Sizing up antibody mutants against a multi-ubiquitin domain protein

The target is a multi-ubiquitin domain-containing protein from Alphaproteobacteria, possibly just one domain of it.

Target sequence: MANKPNKPDHIFIDRKKYDWSQDTITGLQIKNLAGVDVANYNVWQDVAGPEDLPIADDQSVDLTQPGVEKFFTGKKTSTEG

The site combines target strands bearing F12, W44 and F72 with loops bearing R15 and the stretch from D46 to D52. The binder is an antibody Fv, each chain numbered sequentially. Its residues are marked HC (heavy) or LC (light), and unmarked residues are the target's.

Starting design: VH: QVQLQESGPGLVAPSQSLSITCTVSGFSLSRSVVNWVRQPPGKGLEWLGMILHGGDTYYNSALKSRLSISKDNSKSQVFLKMNSLHTDDTARYYCARNGFGLSLYWGQGTTLTVSS VL: DIVLTQSPASLSASVGETVTITCRASGNIDNELAWYQQKQGKSPQLLVYYASNLFDGVPSRFSGSGSGTQYSLKINSLQPEDFGSYYCQHESDTSTTFGGGTKLEIK

Backbone model:
């Protein structure tokens, strides 16, 4: 039997809470909300798997799933690979 | 499998400094968030701070003047340093890997006793 | 800053009973509350997140509920492996805090 998760009307970026009621968000929208330099920052989604997931600027994240609304940003390193 | 293991000095005198190492395996430290939590004997859990993928840190505001968290991704190690130890700092110290913004995978912890 | 007050501080119950543990927040936390179980001599394990979502693999006899400032963890049909301490936890923009804990003992 599937759990019925409570979907919040907010997300967290770098531990700060932002109002967000849409069912999706992109990496670009996350950067704009956080007020970070789009060209020089990365976004990760905090998940249960072995690593947090990198989120590209044009990648859409589905916020209707459990445990999906927490994100972190950080400056890009000098090498992108 | 995800594993975390803490190691530290066991016994330290007051006013000295603590250094505890969390050695991790089964996941990439460069793509993970790690937390530090302590638990005094017979008492509850106290969050100390965390270190992000890129090395940025957040600290418990009550303790931040005495704490430093760092890591070495190539050695798969996270470090906790605490200065100016008091007997009240006697506790079991845990490192934990974050998931859902929460401490999901925990080490077994290492005991620090601060005593003359 | 949010303070979490757990009650009761300790609780004795028999196998098969239903127990409820409460966590009161000093202000509205909008369901940003997790529950952890810590068995004697072990590290904590996540049970519930966002007030009512069971973490993967947690038995369905556990359930979380509440809103605003009042939250509960319910354990139906207690099992011997449920002994230990339980903690609620809140994460905010500026702090992370745990409740004081509830020690669950079996008669």
């Amino acid at each position: 039997m599937a759990n019925k998760p409570n979907k919040p009307d907010h997300i967290f970026i770098d531990r700060k809470k932002y109002d967000w009621s849409q069912d999706t968000i992109t990496g670009l929208q996350i950067k704009n909300l956080a007020g970070v330099d789009v060209a020089n920052y990365n976004v990760w989604q905090d998940v249960a798997g072995p690593e947090d997931l990198p989120i590209a600027d044009d990648q859409s994240v589905d916020l209707t799933q459990p445990g999906v609304e927490k994100f972190f940003t950080g400056k890009k390193t000098s090498t992108e690979g | 499998q995800v594993q975390l293991q803490e190691s530290g000095p066991g016994l330290v005198a007051p006013s000295q400094s603590l250094s505890i190492t969390c050695t991790v395996s089964g996941f990439s430290l460069s793509r993970s968030v790690v937390n530090w939590v302590r638990q005094p004997p017979g008492k509850g859990l106290e969050w100390l701070g965390m270190i992000l993928h890129g090395g940025d840190t957040y600290y418990n505001s009550a303790l931040k003047s005495r704490l430093s968290i760092s890591k070495d991704n190539s050695k798969s190690q996270v470090f906790l340093k605490m200065n100016s130890l008091h007997t009240d700092d006697t506790a079991r110290y845990y490192c934990a890997r974050n998931g859902f913004g929460l401490s999901l995978y925990w080490g077994q912890g290492t005991t620090l006793t601060v005593s003359s | 800053d949010i303070v979490l007050t757990q009650s009761p501080a300790s609780l004795s119950a028999s196998v098969g009973e239903t127990v409820t543990i409460t966590c009161r927040a000093s202000g509205n936390i909008d369901n940003e509350l997790a529950w952890y179980q810590q068995k004697q001599g072990k590290s904590p394990q996540l049970l519930v997140y966002y007030a009512s979502n069971l973490f993967d693999g947690v038995p369905s006899r556990f359930s979380g509920s509440g809103s605003g400032t009042q939250y509960s963890l319910k354990i139906n049909s207690l099992q011997p492996e449920d002994f230990g301490s339980y903690y609620c936890q809140h994460e905010s923009d500026t702090s992370t805090t745990f409740g004081g804990g509830t020690k669950l003992e079996i008669k």

All structures and effects on binding here are computed predictions, not measurements. Each mutant is built on, and compared with, the best design so far, called the incumbent.

1. Q: Are LC Y50L and LC N53F likely to make the binder stickier? A: No, likely less sticky. In CDR-L2, LC Y50 rests against N6 and P8, and LC N53 grazes N6. The mutant cannot be placed reliably, so losing the ring against proline is only a possible cause.

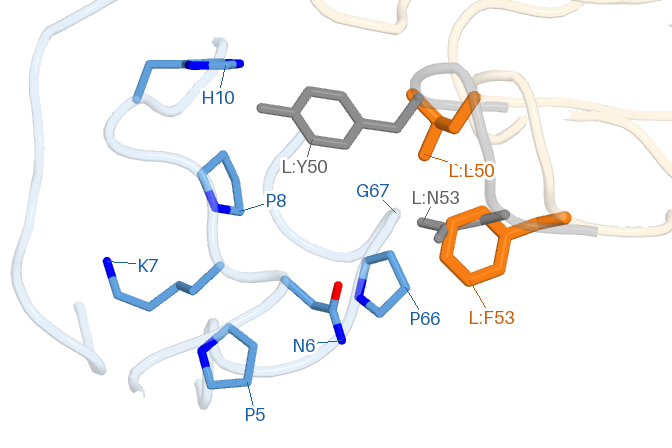
LC Y50L and LC N53F near target N6, P8 and P66, with old side chains gray, new ones orange and target residues blue. Only one of the repeated predictions is pictured each time, with dashes for its possible hydrogen bonds; only those that persist from model to model count as bonds in the text.

2. Q: Are LC Y50H and LC D93I bad news for binding? A: Yes, predicted binding suffers badly. Besides the tyrosine, this replaces a CDR-L3 aspartate that lies against R15 and K16, a basic patch that should suit an acid. Again the pose is too uncertain to show new contacts.

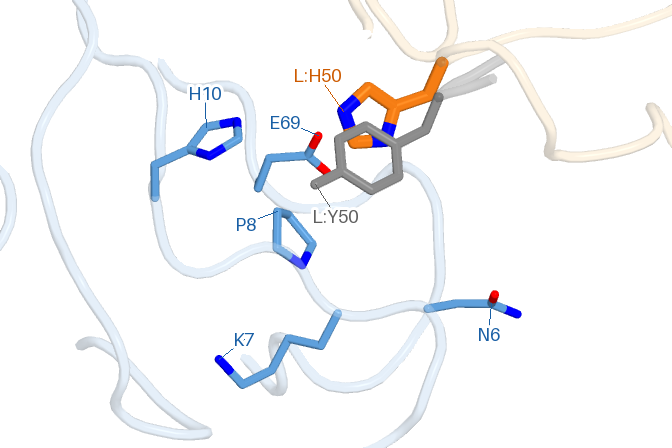
LC Y50H near target N6, P8 and H10.

3. Q: Is the mutant with HC R97L and LC S95P an upgrade or a downgrade? A: A large predicted upgrade, and the new incumbent. In CDR-H3, leucine keeps touching P50 but gives up arginine's hydrogen bonds to the G49 and P50 backbone. Elsewhere, HC S32 bonds to the P50 backbone, HC F27 meets E51, and the HC F100 backbone bonds to K70. LC P95 only grazes R15, as serine did, but may stiffen CDR-L3. Neither replacement can be credited alone.

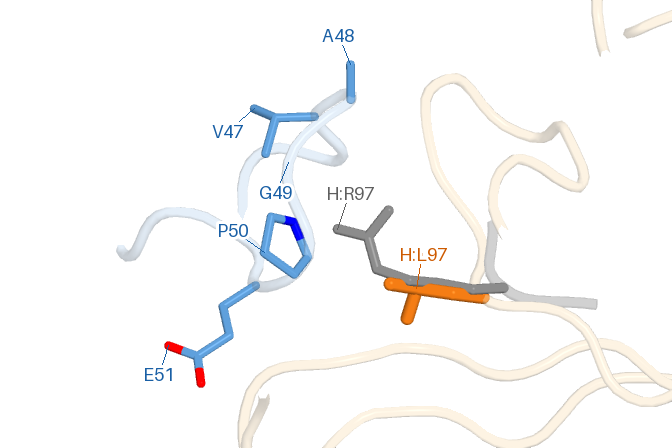
HC R97L near target G49, P50 and E51.

4. Q: Do HC F100I and LC D93E make the association less stable? A: Yes, much less stable in the model. HC F100 covers V47, A48 and G67 while its backbone bonds to D46 and K70. Isoleucine keeps only A48, perhaps because its branching distorts CDR-H3. LC 93 skims R15 either way.

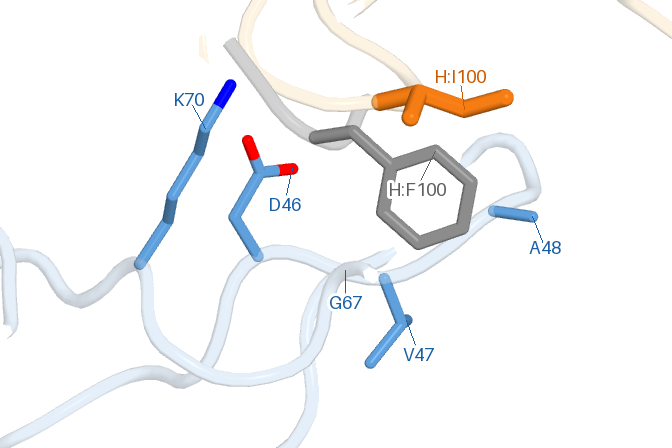
HC F100I near target D46, A48 and K70.

5. Q: Do HC S32E and HC L104R make a better binder? A: No, a far worse one is predicted. HC S32 bonds to the P50 backbone and HC L104 touches A48. No dependable pose emerges, but a new acid near E51 and D52 could be repelled, and arginine seems a poor partner for alanine.

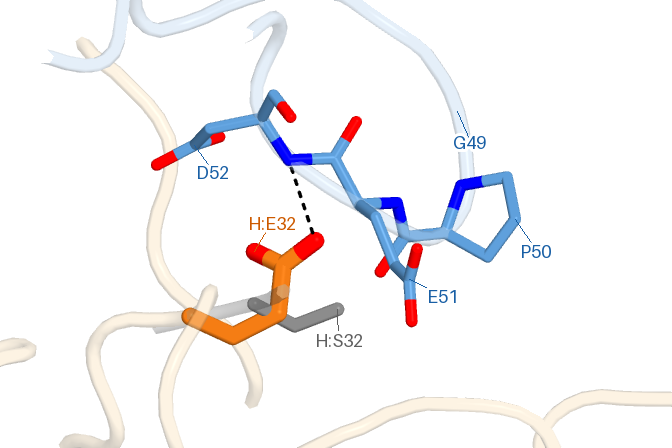
HC S32E near target P50, E51 and D52.

6. Q: Are HC G54E and LC T96N likely to make the binder stickier? A: Yes, likely stickier, and this becomes the incumbent. In CDR-H2, glycine made no steady contact, whereas glutamate hydrogen-bonds to N42 and W44 and lies against W44, G74 and T77. LC N96 turns a glancing contact with R15 into a hydrogen bond. Either could contribute.

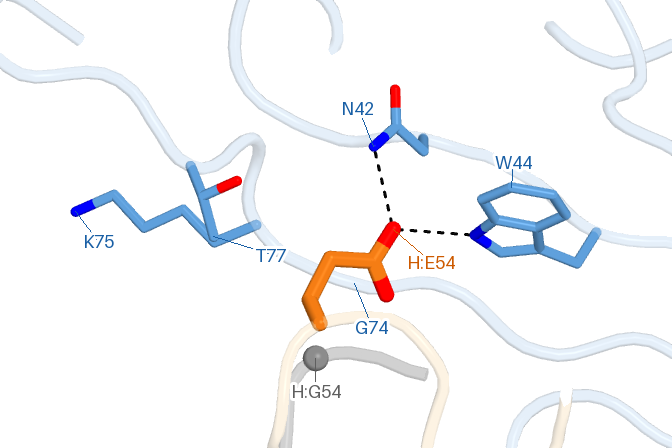
HC G54E near target N42, W44 and G74.

7. Q: Are HC L97R and HC F100G bad news for binding? A: No, the prediction is neutral, and the incumbent stays. Arginine bonds to the V47, G49 and P50 backbone and forms a salt bridge with D52. Glycine loses the A48 contact but retains backbone bonds to D46 and K70. A gain and a loss may cancel.

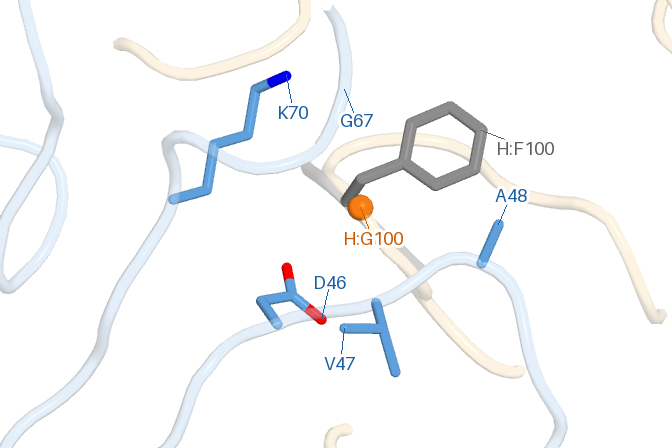
HC F100G near target D46, A48 and K70.

8. Q: Is the mutant with HC R31N and HC N98S an upgrade or a downgrade? A: A steep predicted downgrade. In CDR-H1, asparagine hydrogen-bonds to W44 and E51 but lacks arginine's salt bridge to E51 and its reach to P54. The shorter HC S98 loses the bond to D46. Weaker pairing with these acids plausibly explains the drop.

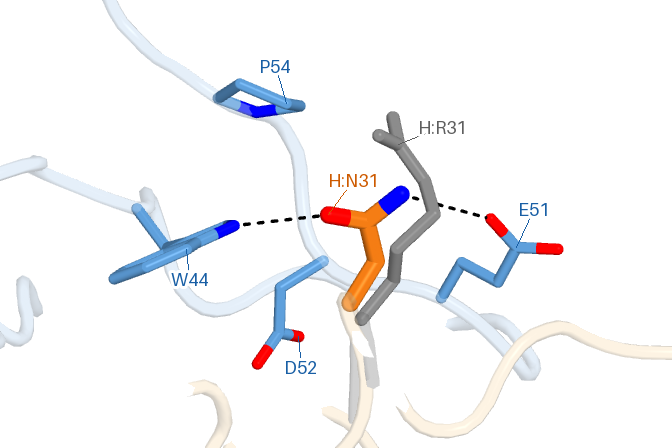
HC R31N near target W44, E51 and P54.

9. Q: Do HC L52A and LC S92K make the association less stable? A: Yes, the model makes it far less stable. Alanine no longer reaches F72, and HC V33 loses that ring too. Lysine only brushes F12 and R15, as serine did, but brings positive charge near arginine. The bonds from HC R31 to E51 and HC N98 to D46 also go.

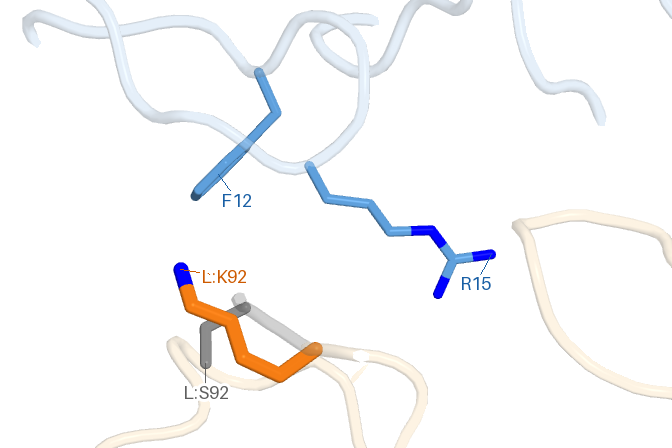
LC S92K near target F12 and R15.

10. Q: Do HC L97M and HC G101Q make a better binder? A: No, a worse one is expected. Methionine touches P50 as leucine did. Glutamine keeps glycine's backbone bond to D46 and adds contacts with G67 and K70. However, HC N98, HC F100 and HC L104 lose their links to D46, K70 and A48 respectively, suggesting a displaced CDR-H3.

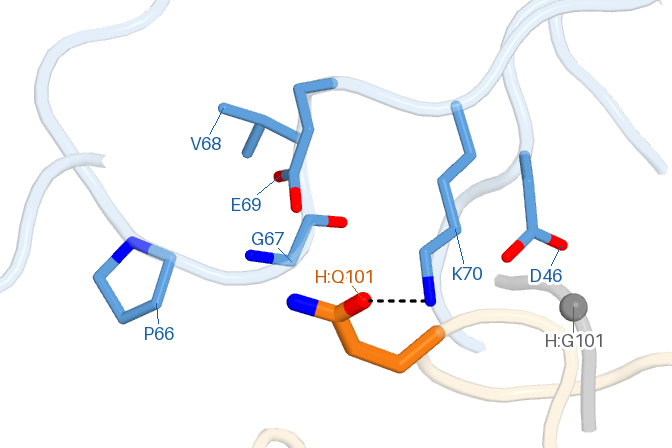
HC G101Q near target D46, G67 and K70, with the old binder laid onto the new pose.

11. Q: Are HC M50D and LC S92W likely to make the binder stickier? A: No, likely less sticky. Aspartate swaps methionine's contact with R15 for a salt bridge, and tryptophan settles against F12 and K17. The bonds from HC N98 to D46 and LC N96 to R15 vanish, which may outweigh those gains.

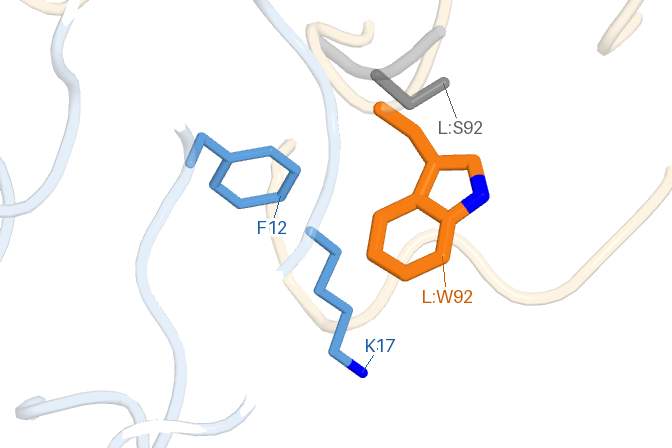
LC S92W near target F12 and K17.

12. Q: Are HC D56T and LC D93E bad news for binding? A: No, predicted binding is about the same, so the incumbent stands. HC 56 gives up a faint contact with G74, and LC E93 gains a backbone bond to R15. This tolerance points to HC F100I as the likelier problem in mutant 4.

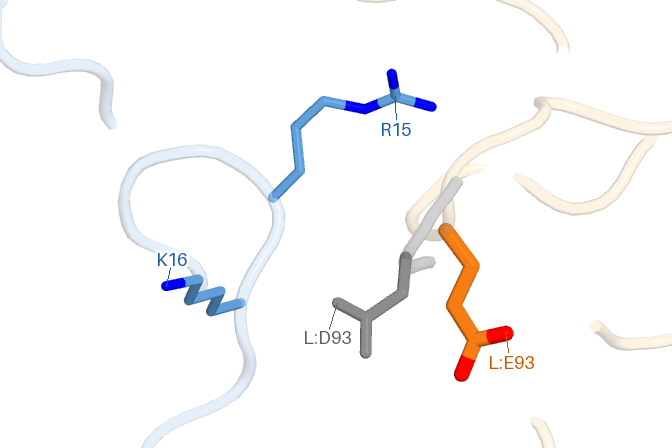
LC D93E near target R15 and K16.

13. Q: Is the mutant with HC S32H and LC E91W an upgrade or a downgrade? A: A large predicted downgrade. Histidine extends serine's backbone bonding from P50 to E51, but HC F27 loses both residues. Tryptophan touches F12, R15 and K70, where glutamate only grazed K70. Crowding, or removing an acid between basic residues, may be the cost.

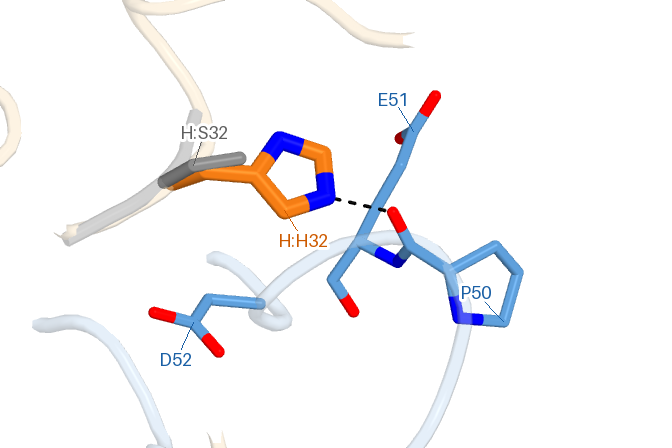
HC S32H near target P50, E51 and D52.

14. Q: Do HC L97R and LC S92D make the association less stable? A: No, it is predicted to be more stable, and this mutant becomes the incumbent. Arginine again bonds to the V47, G49 and P50 backbone and pairs with D52, this time with HC F100 intact, though HC F27 and HC S32 let go of that loop. LC D92 bonds to R15 through its backbone, and its charge should suit that neighbor. Arginine's return hints that LC S95P helped mutant 3.

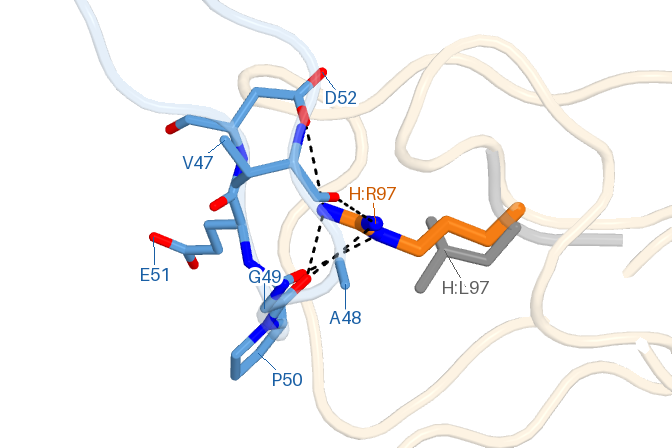
HC L97R near target V47, G49, P50 and D52.

15. Q: Do HC L52Y and HC G101Y make a better binder? A: No, a much worse one is predicted. HC Y52 touches F72 as leucine did. HC Y101 reaches beyond D46 to F12, R15 and K70 through F72, but HC W47 loses R15, HC M50 loses F72 and HC N98 loosens on D46. The ring may wedge its neighbors away.

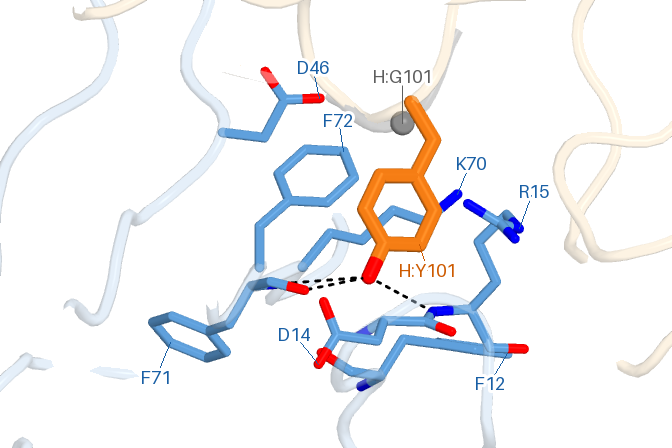
HC G101Y near target F12, R15, D46 and F72.

16. Q: Are HC R97Y and LC Y50L likely to make the binder stickier? A: No, likely far less sticky. Tyrosine lies on G49 and P50 and keeps the G49 backbone bond, but loses arginine's other bonds, including the D52 salt bridge. LC L50 retains P66 but drops N6 and P8. Both losses could matter.

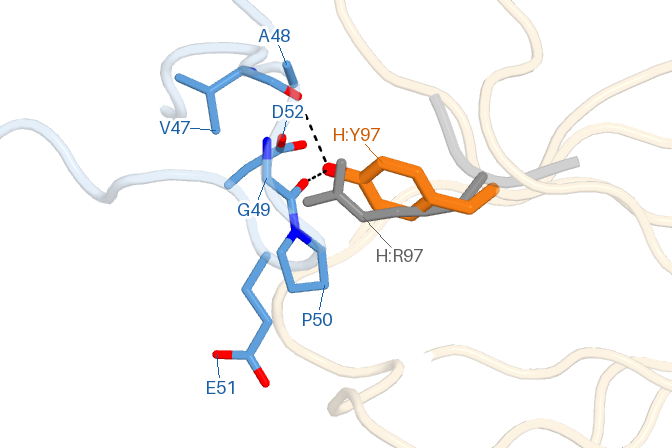
HC R97Y near target G49, P50 and D52.

The best design overall is mutant 14, predicted to bind far better than the start, with a confidently modelled interface. It carries HC G54E, LC S92D, LC S95P and LC T96N, with HC 97 back at arginine.

Final design: VH: QVQLQESGPGLVAPSQSLSITCTVSGFSLSRSVVNWVRQPPGKGLEWLGMILHEGDTYYNSALKSRLSISKDNSKSQVFLKMNSLHTDDTARYYCARNGFGLSLYWGQGTTLTVSS VL: DIVLTQSPASLSASVGETVTITCRASGNIDNELAWYQQKQGKSPQLLVYYASNLFDGVPSRFSGSGSGTQYSLKINSLQPEDFGSYYCQHEDDTPNTFGGGTKLEIK

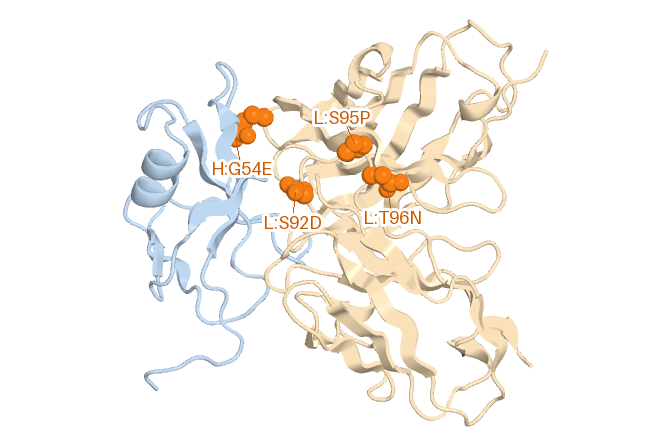
The final complex, with the target pale blue, the binder pale orange and side chains that differ from the start as orange spheres.

Since replacements came in pairs, the lessons for single positions are inferences. Along the target's D46 to D52 loop, the predictions favor arginine at HC 31 and HC 97, asparagine at HC 98, and a CDR-H3 backbone free to bond to D46 and K70, with HC F100 and HC L104 covering A48. They favor leucine at HC 52 against F72, glutamate at HC 54 toward N42 and W44, and tyrosine at LC 50 against N6 and P8. Around R15 they favor acids at LC 91 to LC 93, with LC P95 and LC N96 alongside.

They disfavor enlarging HC S32 or HC G101, isoleucine at HC 100, and positive charge or bulky rings at LC 91 and LC 92. Extra contacts tend not to pay when they displace existing ones.